User: A glutamate sits beside a cysteine in a loop of my target, a bacterial 2Fe-2S ferredoxin-type domain-containing protein. How does this minibinder meet that site?

Target: MPKVHLIQHDGTQLTLEADDGKSLMQTAVAAGVHGIVGECGGSAMCATCHVYVQEPWLQKLPEPLATELEMLECTADERRPESRLSCQIKLSPQLDGLTVRLPSTQ

Starting binder: GPSLRSVREPYNVFVRVVERWVRNGVALRKIRLAHRLYLRHFREMARETRDEDVRRLAYEKMEEMRRIVEALN

Predicted complex (target, then binder):
Amino acid sequence: MPKVHLIQHDGTQLTLEADDGKSLMQTAVAAGVHGIVGECGGSAMCATCHVYVQEPWLQKLPEPLATELEMLECTADERRPESRLSCQIKLSPQLDGLTVRLPSTQ
Amino acid sequence: GPSLRSVREPYNVFVRVVERWVRNGVALRKIRLAHRLYLRHFREMARETRDEDVRRLAYEKMEEMRRIVEALN
């Protein structure tokens, strides 16, 4: 089961274990993480699951689809080059150790 | 029915996001940006659907979204 690391806005780190095939958002919400909301349930109709993906993981992710790119314009916190919607990040053993930073607000 | 849910669910998401953003002090320009993207989605749905009830509800929700955003100005 891949481990994922969430660095909260205050700098504290949470480590979660995820089932393969679950999204990062699903894993975080199921664990009760306060910094990820997911109002649309992962349908890419909102940007309340925004995260900043750390290197080297950013380069290992598939390119975002056009719908994700559009919704990233509507994040509550600043959009950065490393911004992704966590509902679009499918977890797998290849992503074991994936590290993201949570924005200050969703 | 399930086809009316395709209108109601995105509308309810829009309302919840706007309520959250107002509560959290998110800039109005962000809310206006989201509004434009949701309007485009509903416009496309209304154009493409063959279900007159879906089309009617989509236009109704577009007007409701407009009123929500106008109330924030």

Model: That residue, target Glu39, pairs with Arg16 and Arg20 on the binder's first helix. The second helix lies against target Met45 and the stretch from Glu70 to Thr75. All structures and effects here come from computation, not experiment.

User: What happens with K30F and R40H, both in the second helix?

Model: The predicted effect is strongly negative. In the parent, binder Lys30 hydrogen-bonds to the backbone of target Thr75, and binder Arg40 forms a salt bridge with target Glu70. The candidate has no reliable docking arrangement, so losing these positive charges is only a plausible cause.

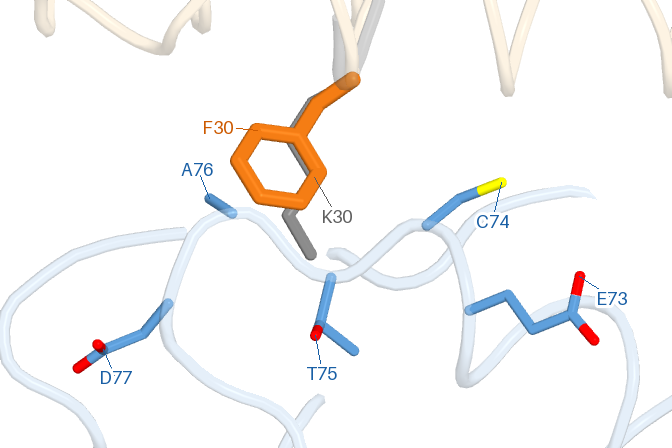
K30F overlaid on the parent's pose near target Cys74 and Thr75, with the old side chain gray, the new orange and target residues blue. Only one of the repeated predictions is pictured each time, with dashes for its possible hydrogen bonds; a bond that most other predictions lack is treated as absent in the text.

User: And W21R in the first helix, with L39M in the second?

Model: This pair is predicted to boost binding and becomes the parent. Binder Trp21 rests on target Cys74, Thr75 and Ala76, whereas arginine hydrogen-bonds to the backbone of Cys46, Ala47 and Cys74 and touches Ala76 and Gln106. Binder position 39 makes no lasting contact either way, so the likelier contributor is arginine, whose tip suits backbone oxygens.

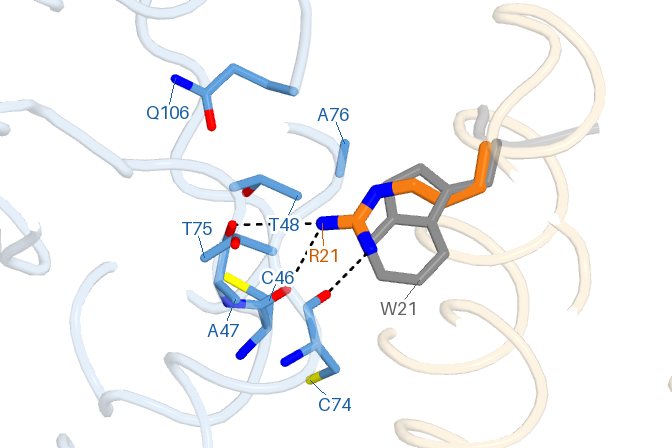
W21R among target Cys46, Ala47, Cys74 and Ala76.

User: How about R16K with Y38W?

Model: Together they are predicted to diminish binding. Lysine keeps the charge but loses Arg16's salt bridge and backbone hydrogen bond to target Glu39, perhaps for lack of reach. On the second helix, tryptophan spreads over target Met45, Cys46 and Met71 but gives up Tyr38's hydrogen bond to the Met45 backbone.

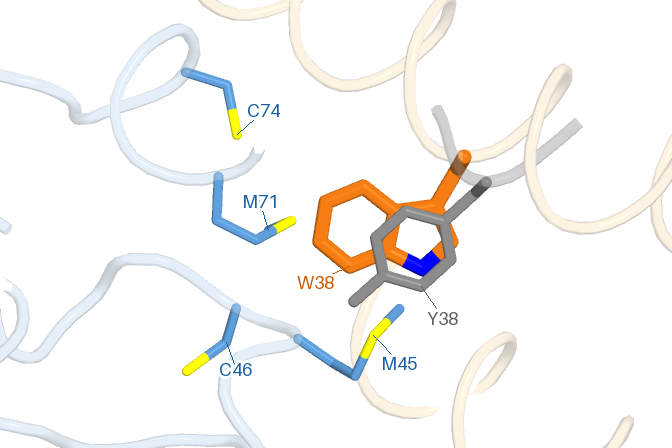
Y38W beside target Met45, Cys46 and Met71.

User: What about Y38M and its helical neighbor H41Y?

Model: The predicted effect is neutral, and the parent stays. Both new side chains lie against target Met45, as the old ones do. Binder Tyr38's hydrogen bond disappears, so it seems dispensable, at least in this pairing.

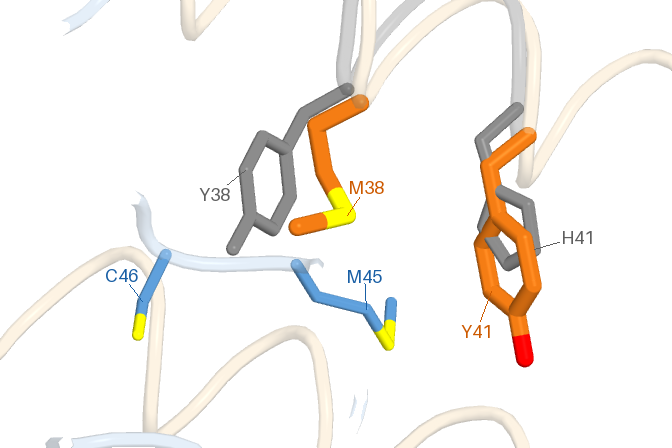
Y38M and H41Y near target Met45 and Cys46.

User: Suppose the changes are R16Y and Y38F.

Model: They are predicted to diminish binding sharply. Binder Tyr16 touches target Val37 and Glu39 but cannot pair charges, and binder Arg20 loses its Glu39 salt bridge too. Phenylalanine stays on target Met45 without the hydrogen bond. Leaving Glu39 without its charged partners may explain part of the drop.

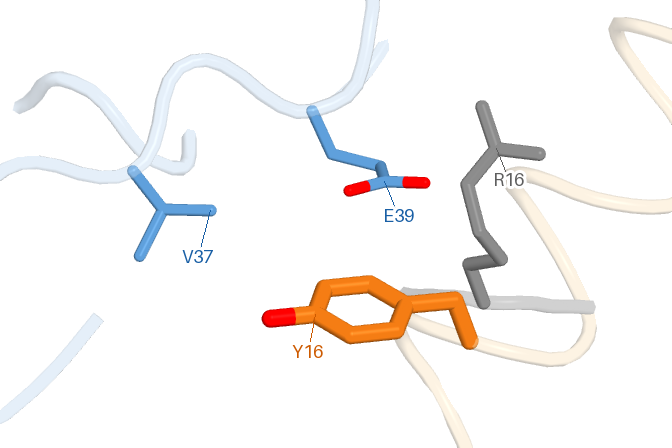
R16Y next to target Val37 and Glu39.

User: And R16M with Y38V?

Model: Here the predicted effect is negative. Binder Met16 only grazes target Glu39, and the short Val38 scarcely reaches target Met45. Each position gives up both polar bonding and close packing, and either could matter.

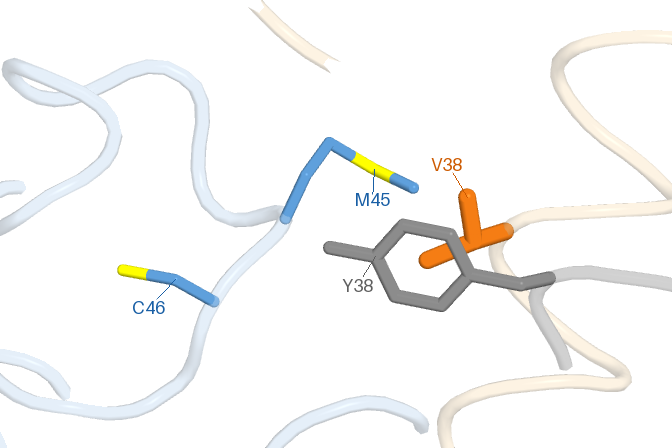
Y38V near target Met45 and Cys46.

User: What do R20L and L37M do, one on each helix?

Model: They are predicted to diminish binding. Binder Leu20 keeps contact with target Val37 and Gln106 and adds Thr48, but forfeits the Glu39 salt bridge. Binder Met37 covers target Glu70 and Met71 just as leucine does, which makes the missing charge the more likely cause.

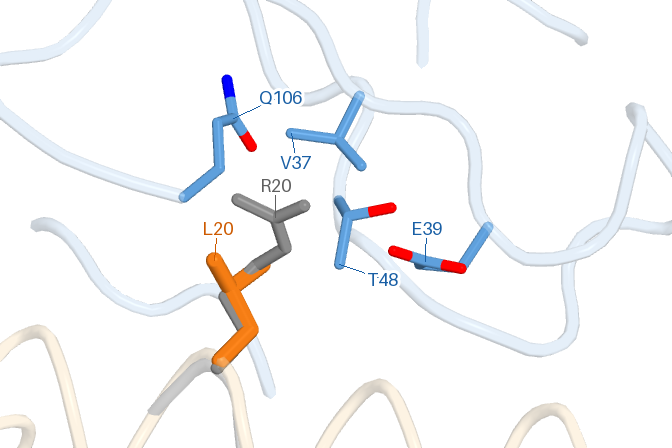
R20L among target Val37, Glu39, Thr48 and Gln106.

User: How does R21L with R40N fare?

Model: The predicted effect is negative. Binder Leu21 still touches target Ala76, but its hydrocarbon side chain cannot replace arginine's backbone hydrogen bonds. Binder Asn40, shorter and uncharged, loses the salt bridge to target Glu70. The two losses cannot be weighed separately.

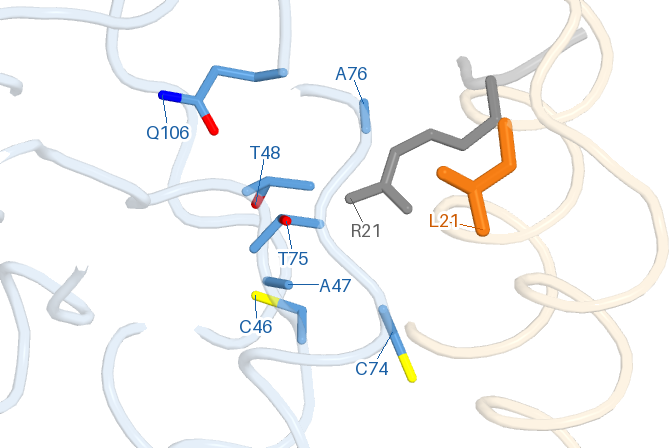
R21L near target Cys46, Ala47, Cys74 and Ala76.

User: What about V13F in the first helix and A34M in the second?

Model: This candidate is predicted to diminish binding greatly. The parent sets binder Val13 against target Cys40 and binder Ala34 against target Cys74. Both replacements are larger, but no dependable complex emerges, so there are no new contacts to explain the result.

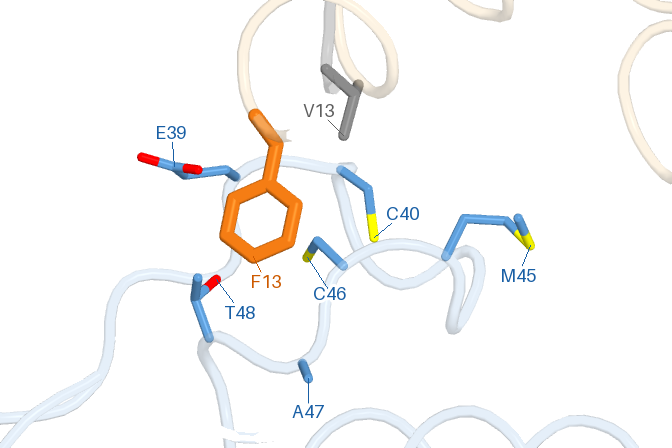
V13F near target Glu39, Cys40 and Met45.

User: And V13F paired with Y38W?

Model: The predicted effect is negative. Binder Phe13 adds target Met45 to its Cys40 contact, and Trp38 again trades a hydrogen bond for wider packing. Meanwhile binder Arg21 loses its bonds to target Cys46 and Ala47, suggesting that the added bulk disturbs the fit nearby.

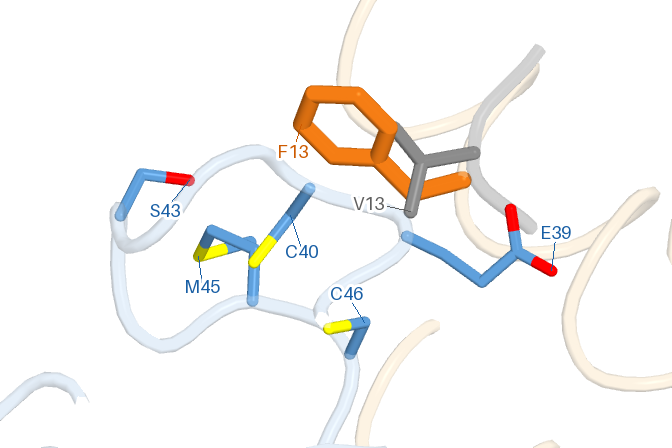
V13F beside target Cys40, Ser43 and Met45.

User: What follows from R21D with Y38F?

Model: A large negative effect is predicted. Binder Asp21 has no persistent contact, as might be expected of a short acid replacing a donor to backbone oxygens. Phe38 touches target Met45 and Met71, but the binder shifts, and its Arg16 loses the hydrogen bond to target Glu39's backbone.

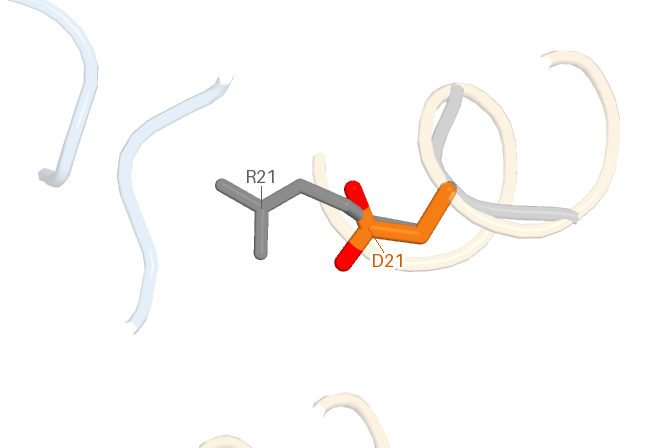
R21D with the parent overlaid on the candidate's pose, and no target residue near enough to draw.

User: And V26K, in the loop between the helices, with Y38F?

Model: These are predicted to diminish binding steeply. Lysine abandons Val26's contact with target Ala76, Phe38 again lacks the hydrogen bond, and binder Val13 and Val17 lose touch with target Cys40 and Glu39, respectively. Every Y38F candidate so far drops heavily, though always with another change. The missing hydroxyl alone cannot explain that, since Y38M lacks it too.

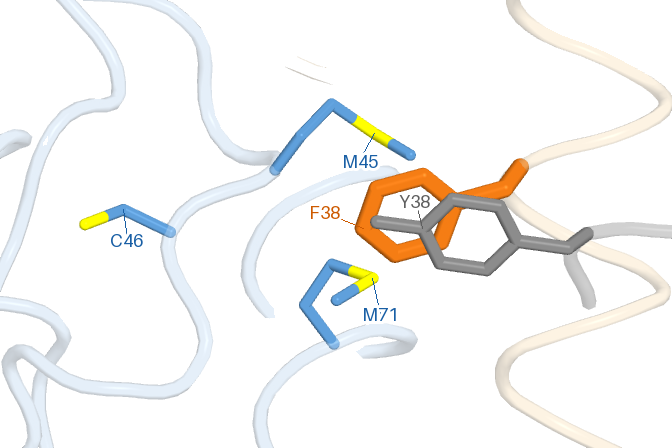
Y38F against target Met45, Cys46 and Met71.

User: How about R16Q and L37E?

Model: The predicted effect is strongly negative. Binder Gln16 hardly meets target Glu39, so the salt bridge goes. Binder Glu37 touches target Met71 and Cys74 but brings a negative charge close to Glu70, where leucine packs in the parent. Repulsion probably compounds the lost attraction.

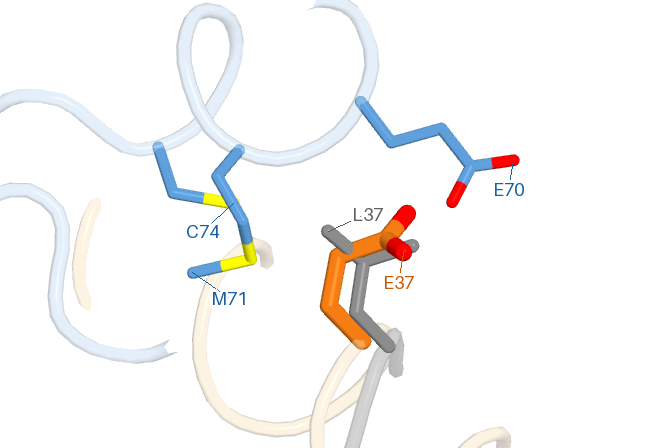
L37E near target Glu70, Met71 and Cys74.

User: What of N24D and V26A, where the first helix meets the loop?

Model: The pair is predicted to diminish binding. In the parent, binder Asn24 hydrogen-bonds to target Thr105 and the backbone of Gln106. Aspartate, lacking the amide's donor group, merely brushes Gln106. Binder Ala26 also falls short of target Ala76.

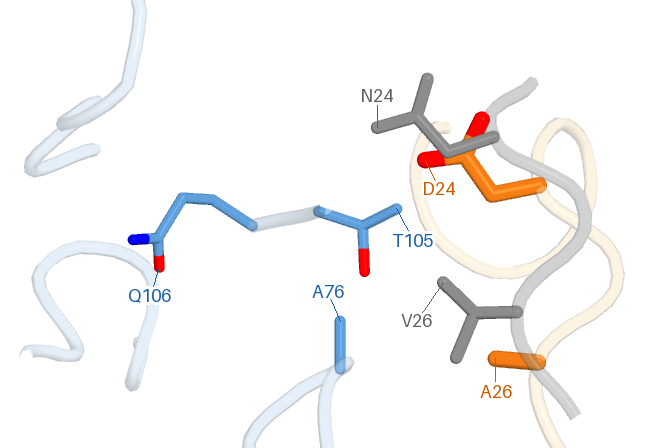
N24D and V26A near target Ala76, Thr105 and Gln106.

User: And R16D together with R21K?

Model: Their predicted effect is negative. Binder Asp16 makes little contact with target Glu39, whose charge it now shares. Binder Lys21 keeps the backbone bond to target Cys74 but not those to Cys46 and Ala47, presumably because its amine cannot span what arginine's broad tip can.

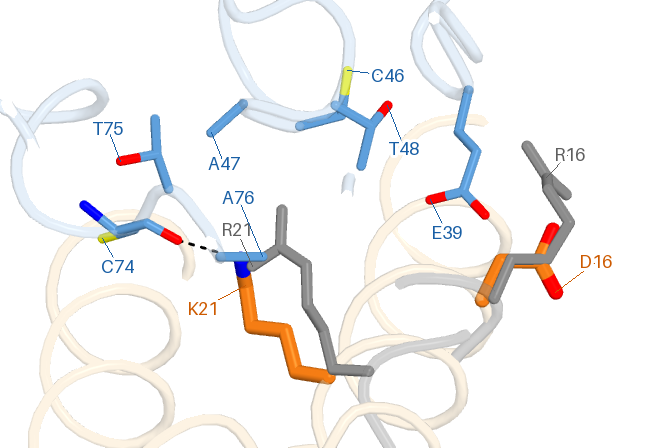
R21K and R16D with target Glu39, Cys46, Ala47 and Cys74.

User: What happens with R21L and N24Q?

Model: This combination is predicted to diminish binding. Binder Gln24 preserves asparagine's hydrogen bonds to target Thr105 and Gln106, while Leu21 again retains only the Ala76 contact. That points to the loss of arginine as the main cost.

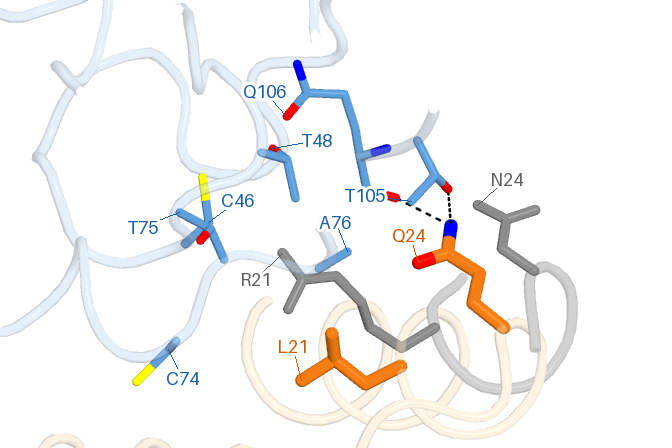
R21L and N24Q near target Cys74, Ala76, Thr105 and Gln106.

User: And R21V with K30E?

Model: The predicted effect is severely negative. In the parent, binder Arg21 and Lys30 together hydrogen-bond along the target backbone from Glu73 to Thr75. Neither replacement can donate such bonds, and glutamate adds acid near target Glu73 and Asp77. This is inference, as the candidate yields no trustworthy placement.

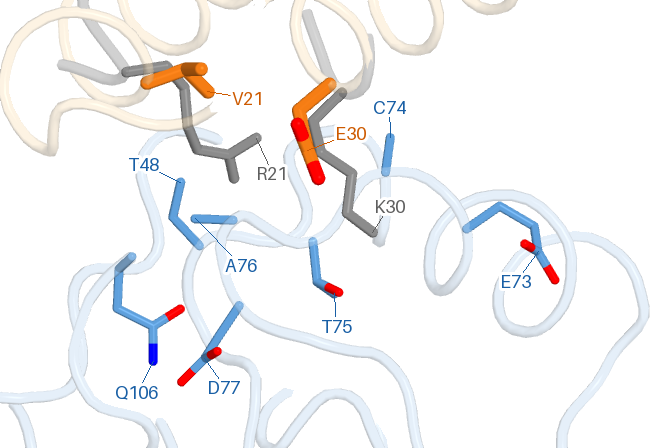
R21V and K30E overlaid on the parent's pose near target Glu73, Cys74, Thr75 and Asp77.

User: What about N24Q with A34F?

Model: They are predicted to boost binding, and both are kept. Binder Gln24 holds the bonds to target Thr105 and Gln106. Where Ala34 touches only target Cys74, phenylalanine also reaches Cys46 and Met71, although binder Arg21 loses its Cys46 bond. A ring filling this sulfur-rich, nonpolar patch is a plausible source of the gain, but neither change is tested alone.

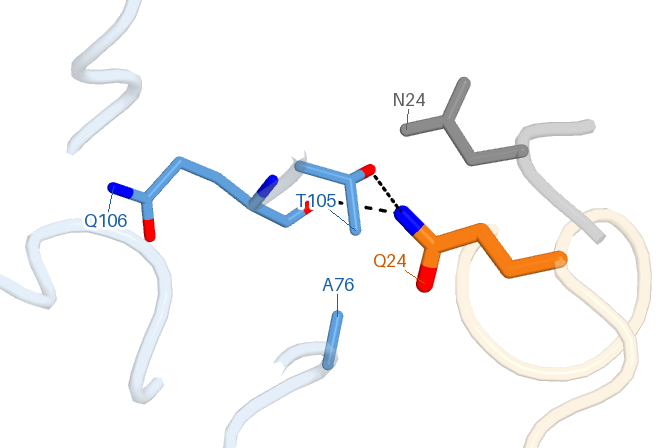
N24Q beside target Ala76, Thr105 and Gln106.

User: Which design comes out best, and what does this target want?

Model: That last candidate, carrying W21R, N24Q, A34F and L39M. Its interface is confidently modelled, and its predicted binding is far better than the starting binder's.

Final binder: GPSLRSVREPYNVFVRVVERRVRQGVALRKIRLFHRLYMRHFREMARETRDEDVRRLAYEKMEEMRRIVEALN

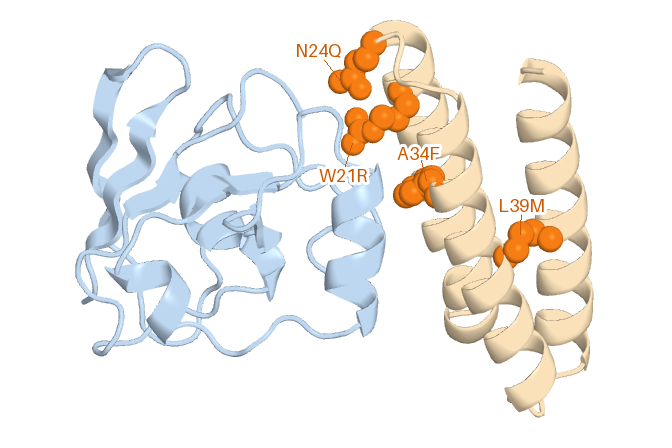
The whole final complex, with the target pale blue, the binder pale orange and changed side chains as orange spheres.

The predictions favor arginines at binder positions 16 and 20 for target Glu39, and at 40 for target Glu70. They favor hydrogen-bond donors facing the target backbone: Arg21 for Ala47 and Cys74, Lys30 for Thr75, and an amide at 24 for Gln106 and the neighboring Thr105.

Among the packing residues, they favor binder Phe34 against target Cys46, Met71 and Cys74, an uncharged side chain such as leucine at 37, and compact valine at 13. Binder Tyr38 and His41 cover target Met45, with methionine and tyrosine a comparable pair.

They disfavor replacing those arginines, even with lysine at 16 or 21, putting acids at 16, 21, 24, 30 or 37, and using phenylalanine, tryptophan or valine at 38. Since the changes come in pairs, each single-position preference remains an inference.